# Side-chain replacements in a nanobody against a DUF1844 protein

The target is a DUF1844 domain-containing protein from Desulfurella, and the sequence used here may represent one domain of it. The site lies mainly on helices near the start and in the latter half of the chain, together with a loop. It mixes hydrophobic side chains with many acidic ones.

Target sequence: MTFEEFILSVAGGAYVQLGIVEDPFDNTKKIDLDMAKASIELLEMLKEKTKNNLTKDEQDLIDSIIYDLNEKYNEKQNKQVRQ

The binder is a nanobody (VHH) of 126 residues, numbered sequentially along the chain rather than by an antibody scheme.

Starting sequence: EVQLVESGGGLVQPGGSLRLSCAASGRTSSIAGMAWFRQAPGQEREFVAGIRNIDGKTLYADSVRGRFTNSRDNSKNTLYLQMNSLRAEDTAVYYCAAGRTFDIDDLRKPEKYTYWGQGTLVTVSS

Folding the sequences together gives this model.
Amino acid sequence: MTFEEFILSVAGGAYVQLGIVEDPFDNTKKIDLDMAKASIELLEMLKEKTKNNLTKDEQDLIDSIIYDLNEKYNEKQNKQVRQ
Amino acid sequence: EVQLVESGGGLVQPGGSLRLSCAASGRTSSIAGMAWFRQAPGQEREFVAGIRNIDGKTLYADSVRGRFTNSRDNSKNTLYLQMNSLRAEDTAVYYCAAGRTFDIDDLRKPEKYTYWGQGTLVTVSS
């Protein structure tokens, strides 16, 4: 398993938790903002712990994924202001 | 780095068929989505078809739905576009693109793609 494969796997889970990707078991969209935020924080922790140990391509990948996940999280949070 | 090489373009009569291929090489494990775009002379680049790698879900432009089929061979990192019932308005340079998108709605957005091929010309003419 490469670093890129691992990052995209964690990201895939976060996108499912944001309701952007369907749940693979029942093909439905579900939103769990608390779990999505936890997944984003995991990626941010991995970025910090791998600081100065990533290639340019690896760094660009994790940065772009975190950016997009935060953007999508904010959009879903705004649309789901009240439960 | 990822390199994308398109092939399969050419001249075809209306109603004919072509199959485009896009071979991906390099660090392909960083790709989460792939798409075909096209650009006719004097036009802006137009989304044609896209596929999301995580589940293989596809999105088609309305103008090609039912005529074009997008598919991916994971073992060869190759994206295919089967184009049937071709029309004069399908004449364009067709580009393969690859990026990191997981949102199906982002598949149509050219700014979400990091890697682009050089294009292959499709001409539909009698």

All structures and binding outcomes described here are computed, not measured.

In the starting model, the nanobody's CDR1 lies against target E4 and E5, while CDR2 meets the target loop at I20, V21 and E22. CDR3 reaches target residues from L8 to V21 and from L61 to K72. Each trial alters the best design so far, called the reference, and is compared with it. Replacements always refer to the binder.

## Trial 1: F102S

F102S is predicted to diminish binding sharply. In the reference, this CDR3 phenylalanine rests against target L8, A11, G12, Y15 and V21. Alanine and glycine leave room on a helix surface for a flat ring, and the larger neighbours offer hydrophobic contact around it. Small, polar serine probably leaves that space unfilled, and the variant cannot be placed reliably on the target.

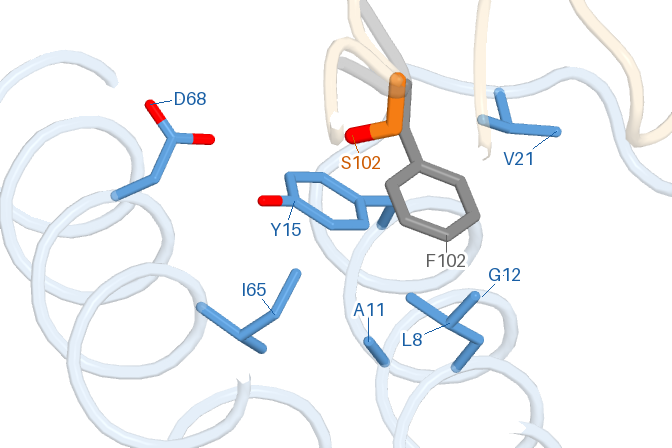
F102S is overlaid on the earlier pose near target L8, A11, G12, Y15 and V21, with the old side chain gray, the new one orange and target residues blue. Each close-up shows one of several predicted models, with close polar atoms joined by dashes; some don't hold up in repeat predictions, and the text doesn't count them.

## Trial 2: F102L

With F102L, the design ranks far worse. Leucine retains the hydrophobic character of the ring that covered target L8, A11, G12, Y15 and V21, yet again no dependable pose emerges. Hydrophobicity alone seems insufficient: a shorter, branched side chain may not span the same surface.

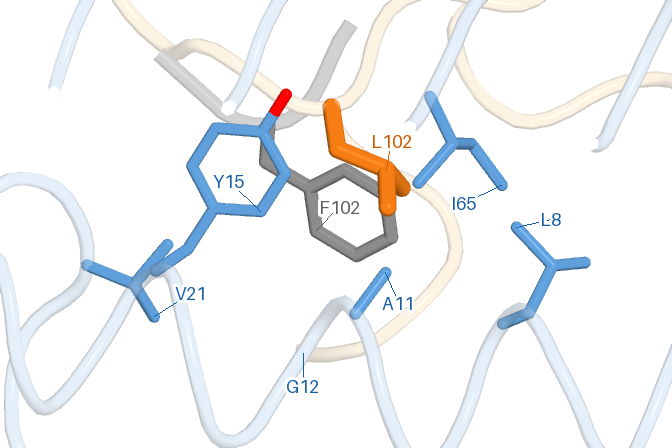
F102L is shown among target L8, A11, G12, Y15, V21 and I65.

## Trial 3: R27S/K57N/F102V/D103L

The R27S/K57N/F102V/D103L variant is expected to be a weaker binder. In CDR1, S27 loses arginine's salt bridge to target E4, and in CDR2, N57 loses lysine's contact with target E22. The nanobody adopts a different pose. V102 leaves the phenylalanine's patch for target S64 and I65, while L103 meets target S64 and Y67 instead of I20 and K72. These new contacts apparently do not compensate, though no single replacement can be blamed.

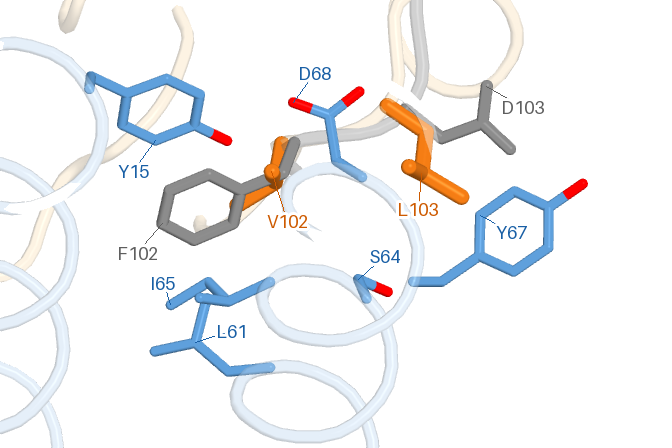
F102V and D103L are shown near target S64, I65 and Y67, with the old binder overlaid on the new pose.

## Trial 4: S29Y/I54G/F102Y/D103Y

S29Y/I54G/F102Y/D103Y is predicted to be strongly deleterious. In the reference, binder S29 touches target E5, binder I54 touches target V21, and binder D103 lies against target I20 and K72. The variant has no trustworthy pose. Added tyrosine bulk, including a hydroxyl on the ring at 102, could crowd the interface, while glycine removes a hydrophobic contact. These effects cannot be separated here.

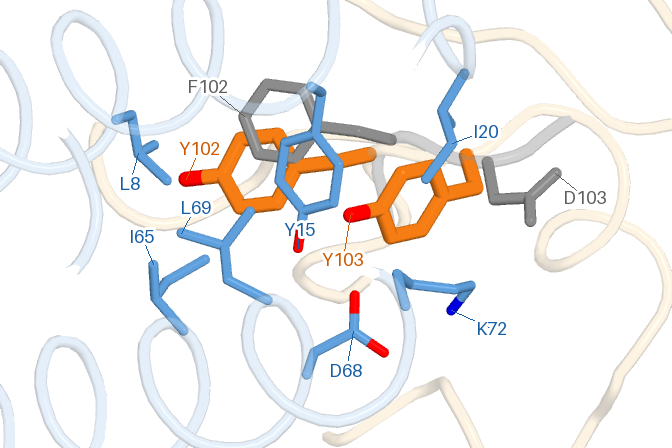
F102Y and D103Y are overlaid on the earlier pose near target L8, Y15, I20 and K72.

## Trial 5: N53F

N53F is predicted to boost binding and becomes part of the reference. Neither asparagine nor phenylalanine at this CDR2 position maintains contact with the target, so direct contacts do not explain the gain. The ring might help position its neighbours, binder R52 and I54, but that is conjecture.

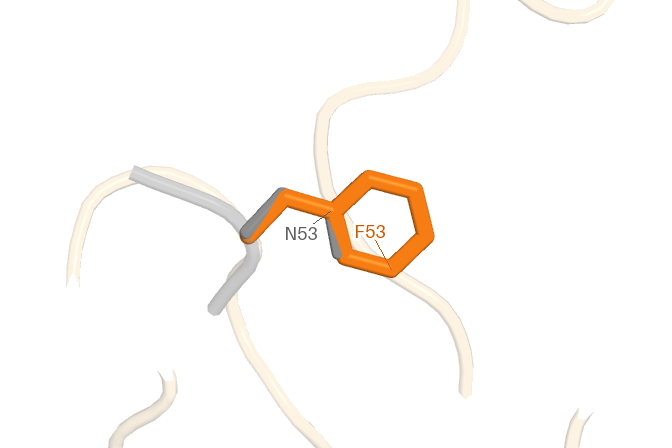
N53F is shown with no target residue close enough to be drawn.

## Trial 6: A32H/D55A/R100I/F102Y

A32H/D55A/R100I/F102Y scores far below the reference. Locally, much looks attractive. H32 in CDR1 makes fuller contact with target L8, A55 removes a negative charge near target E22, and I100 in CDR3 reaches target I65 as well as L61. Y102 forms a hydrogen bond to the backbone of target L8 and still touches L8, Y15 and V21.

However, the ring loses target A11 and G12. Binder S30, R52 and I54 also lose their packing against target E4, V21 and G12, respectively. The replacements together may prevent the loops from seating closely, a cost that a new hydrogen bond need not repay.

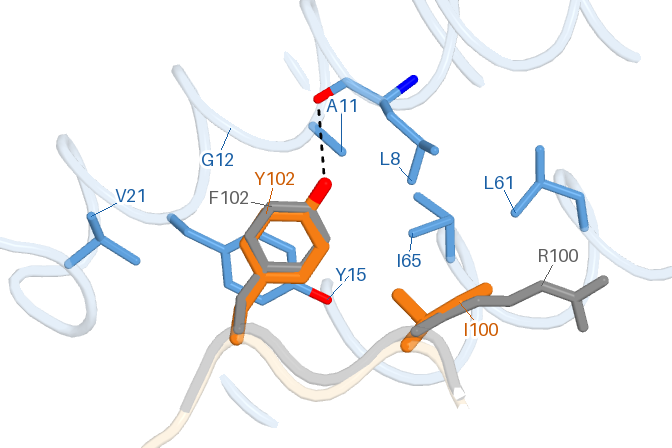
F102Y and R100I are shown with target L8, A11, G12, Y15, V21, L61 and I65.

## Trial 7: K57N

On its own, K57N is expected to give a much weaker binder. In the current reference, binder K57 forms a salt bridge with target E22. Asparagine is shorter and uncharged, and the variant's placement becomes uncertain. Positive charge probably matters here, perhaps especially because the acidic binder residue D55 also sits near that glutamate.

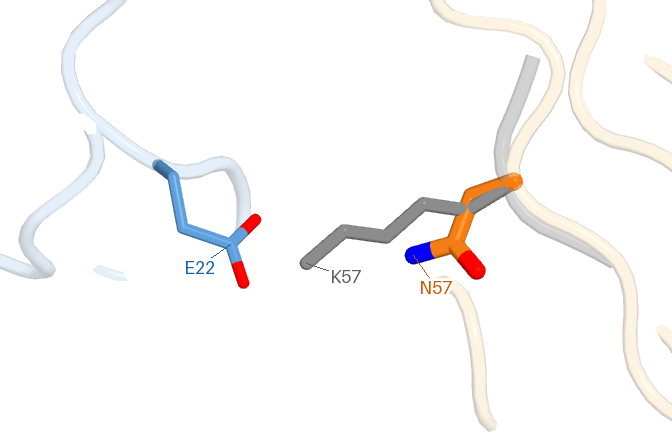
K57N is overlaid on the earlier pose beside target E22.

## Trial 8: S30I/R100Y/F102L/T114V

The combination S30I/R100Y/F102L/T114V ranks far worse. Beforehand, binder S30 touches target E4, binder R100 touches target L61, and binder T114 in CDR3 has no lasting target contact. Afterwards, there is no reliable pose to inspect. F102L, which strips the ring from the hydrophobic patch, was already unfavorable alone and could account for the result, so little can be inferred about its companions.

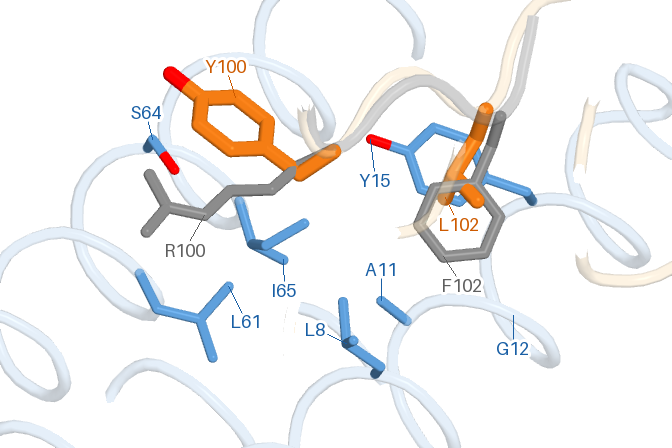
F102L and R100Y are overlaid on the earlier pose near target L8, Y15, L61 and S64.

## Trial 9: S30I

A large drop in binding is predicted for S30I. Isoleucine still touches target E4, as serine did, but binder F102 loses contact with target A11. A bulky, branched hydrophobic group is a poor partner for glutamate, and it may shift CDR1 enough to disturb the fit of CDR3. A replacement can thus keep its own contact while costing one elsewhere.

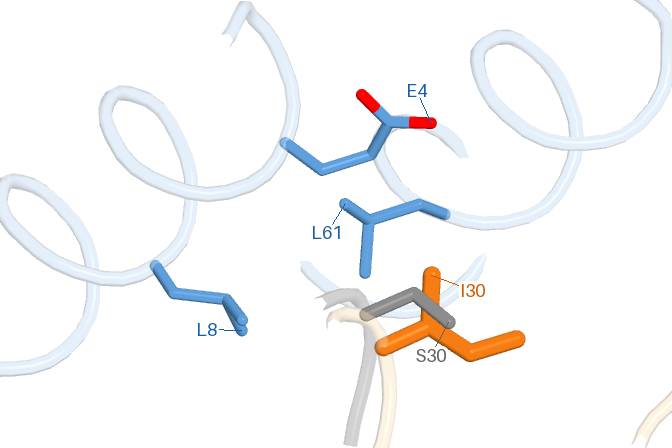
S30I is shown near target E4, L8 and L61.

## Trial 10: R27Y/S29D/F102G/D103S

R27Y/S29D/F102G/D103S is predicted to be highly deleterious. The pose changes, and binder position 27 gives up salt bridges to target E4 and E58. The new tyrosine instead forms hydrogen bonds to target K29 and the backbone of target I20. Binder D29 only grazes target I20, having left E5. G102 and S103 merely brush target E4 and L8, so both the ring's packing and the aspartate's salt bridge to target K72 are gone. Removing several anchors at once probably leaves little to hold the original orientation.

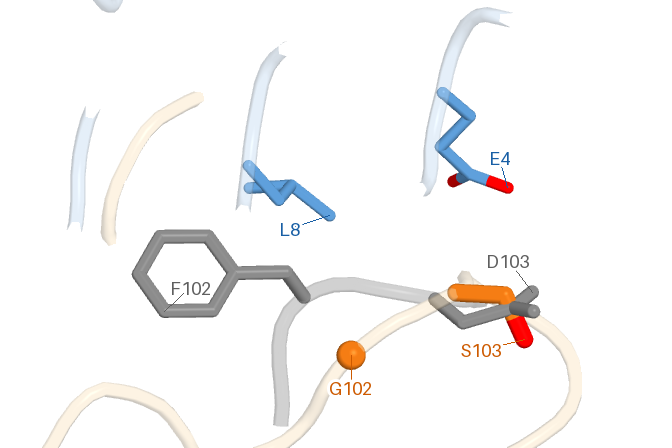
F102G and D103S are shown near target E4 and L8, with the old binder overlaid on the new pose.

## Trial 11: I104L/T114Q

I104L/T114Q scores above the reference, and both replacements are carried forward. Neither CDR3 position has a persistent target contact before or after, so the interface offers no direct explanation. An effect on loop conformation is possible, and either replacement or both could be responsible.

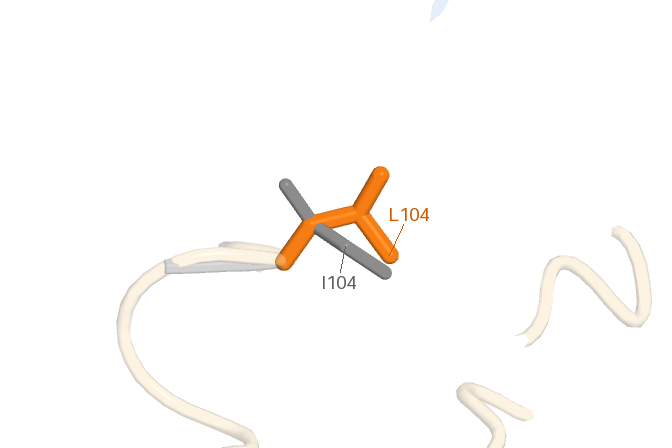
I104L is shown with no target residue within drawing range.

## Trial 12: I31T

I31T is predicted to be neutral and is not retained. Both isoleucine and threonine at this CDR1 position only skim target L8. Binder A32 loses its contact with that leucine at no evident cost. Position 31 seems peripheral enough to accept a smaller, more polar side chain.

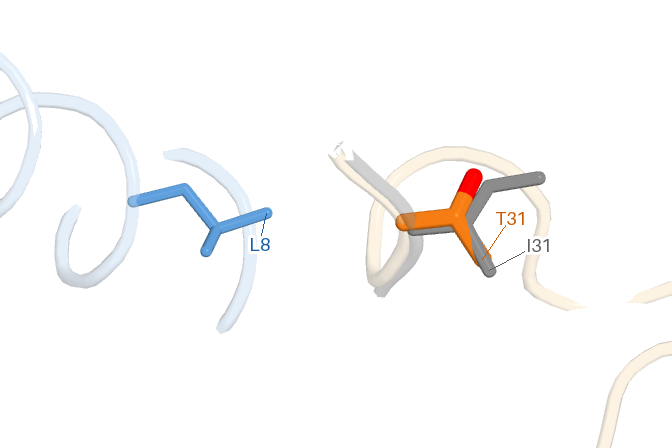
I31T is shown beside target L8.

## Trial 13: Y113W

With Y113W, the design ranks about the same, leaving the reference unchanged. Neither aromatic side chain at this CDR3 position engages the target steadily. Neighbouring binder K112 loses its salt bridge to target D68, which suggests that this pairing is dispensable or that its loss is offset.

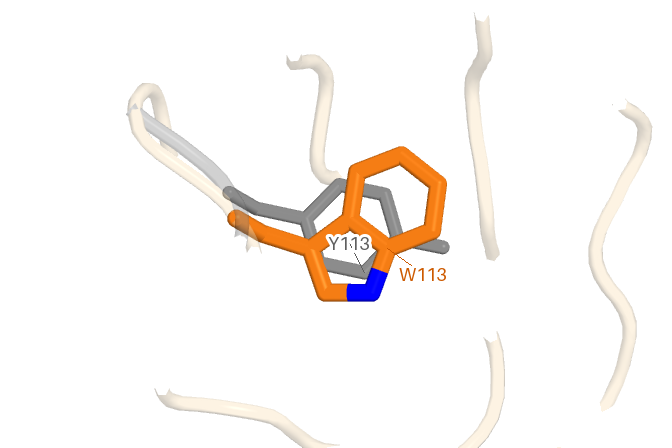
Y113W is shown with no target residue near enough to appear.

## Trial 14: R100Y/T101I/K109R/Y113W

R100Y/T101I/K109R/Y113W is predicted to be beneficial, and the whole set enters the reference. Binder R100 touched target L61 and formed a hydrogen bond to target S64, whereas Y100 lies against both without that bond. Binder F102 also gains contact with target I65. The other replaced CDR3 positions make no consistent target contact before or after.

A broad ring against the helix is a plausible source of the gain, but R100Y is not tested alone. Y113W was neutral by itself, although it may behave differently in combination.

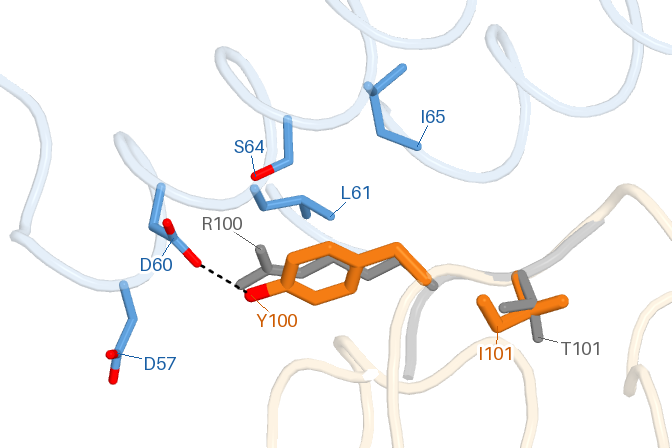
R100Y and T101I are shown near target D57, D60, L61, S64 and I65.

## Trial 15: F102L

In this updated background, F102L is predicted to diminish binding greatly. Phenylalanine covers target L8, A11, G12, Y15 and I65, but leucine reaches only Y15 and V21. Binder Y100 picks up target L8, and binder R27 gains a salt bridge to target D57. Meanwhile, binder S29 and S30 lose target E5 and E4, and binder R52 loses its hydrogen bond to the backbone of target I20. The ring appears to support the seating of the other loops, even with another aromatic residue nearby.

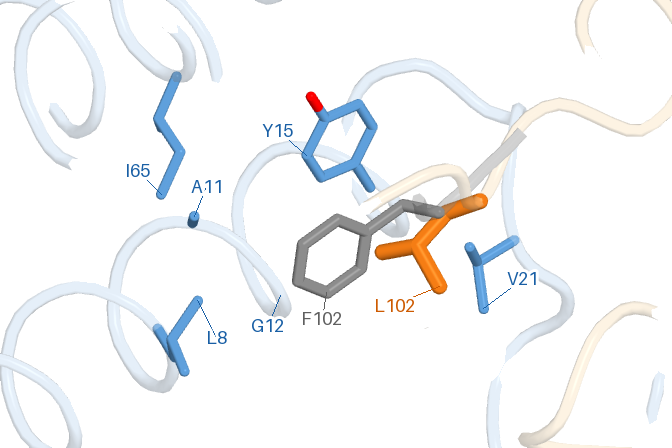
F102L is shown with target L8, A11, G12, Y15, V21 and I65.

## Trial 16: R52K

R52K scores far below the reference. This CDR2 arginine forms a hydrogen bond to the backbone of target I20, lies against V21 and makes a salt bridge with E22. Lysine keeps the charge but retains only a glancing contact with V21. Binder F102 also loses target A11. Binder R27 gains contact with target D57, and binder D55 is no longer close to target E22, but these changes do not make up the loss. Arginine's longer reach and broad guanidinium group probably let it engage backbone and carboxylate together.

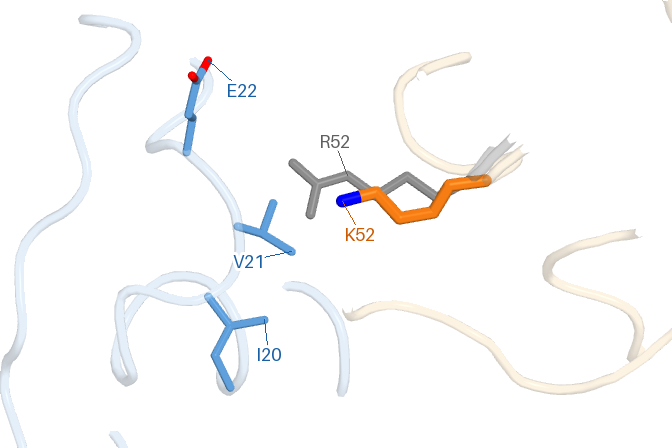
R52K is shown beside target I20, V21 and E22.

## The resulting design

The best design overall comes from trial 14 and carries N53F/R100Y/T101I/I104L/K109R/Y113W/T114Q. It ranks far better than the starting nanobody in predicted binding, and its interface is modelled with confidence.

Final sequence: EVQLVESGGGLVQPGGSLRLSCAASGRTSSIAGMAWFRQAPGQEREFVAGIRFIDGKTLYADSVRGRFTNSRDNSKNTLYLQMNSLRAEDTAVYYCAAGYIFDLDDLRRPEKWQYWGQGTLVTVSS

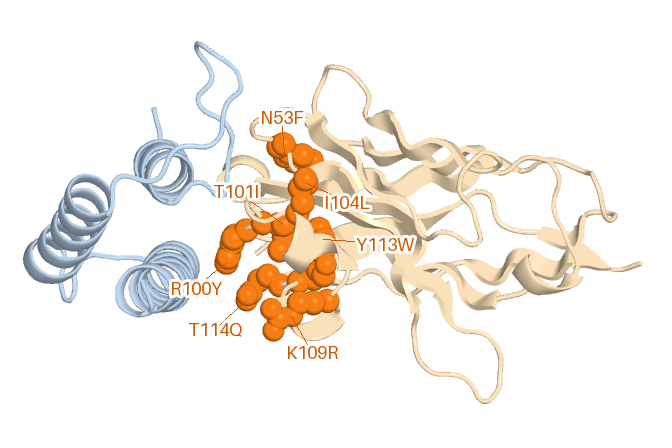
The final complex is shown with the target pale blue, the binder pale orange and side chains that differ from the start as orange spheres.

## What this target wants from a binder

The predictions favor phenylalanine at binder position 102, spread across target L8, A11, G12, Y15 and I65. They also favor arginine at binder 52 and lysine at binder 57 to engage the target loop around E22, and a small residue such as serine at binder 30 beside target E4.

Other features belong to the best model but are not tested individually. Binder Y100 supplies a ring against target L61 and S64, and binder I54 a hydrophobic contact with target G12 and V21. Binder R27 pairs with target E4 and E58, while binder D103 and D106 pair with target K72. Replacements without direct contact, such as N53F, can also improve predicted binding.

The predictions argue against shrinking the ring at binder 102, swapping arginine for lysine at 52, removing the charge at 57 or placing a bulky hydrophobic group at 30. A new local contact is most promising when the rest of the interface stays in place.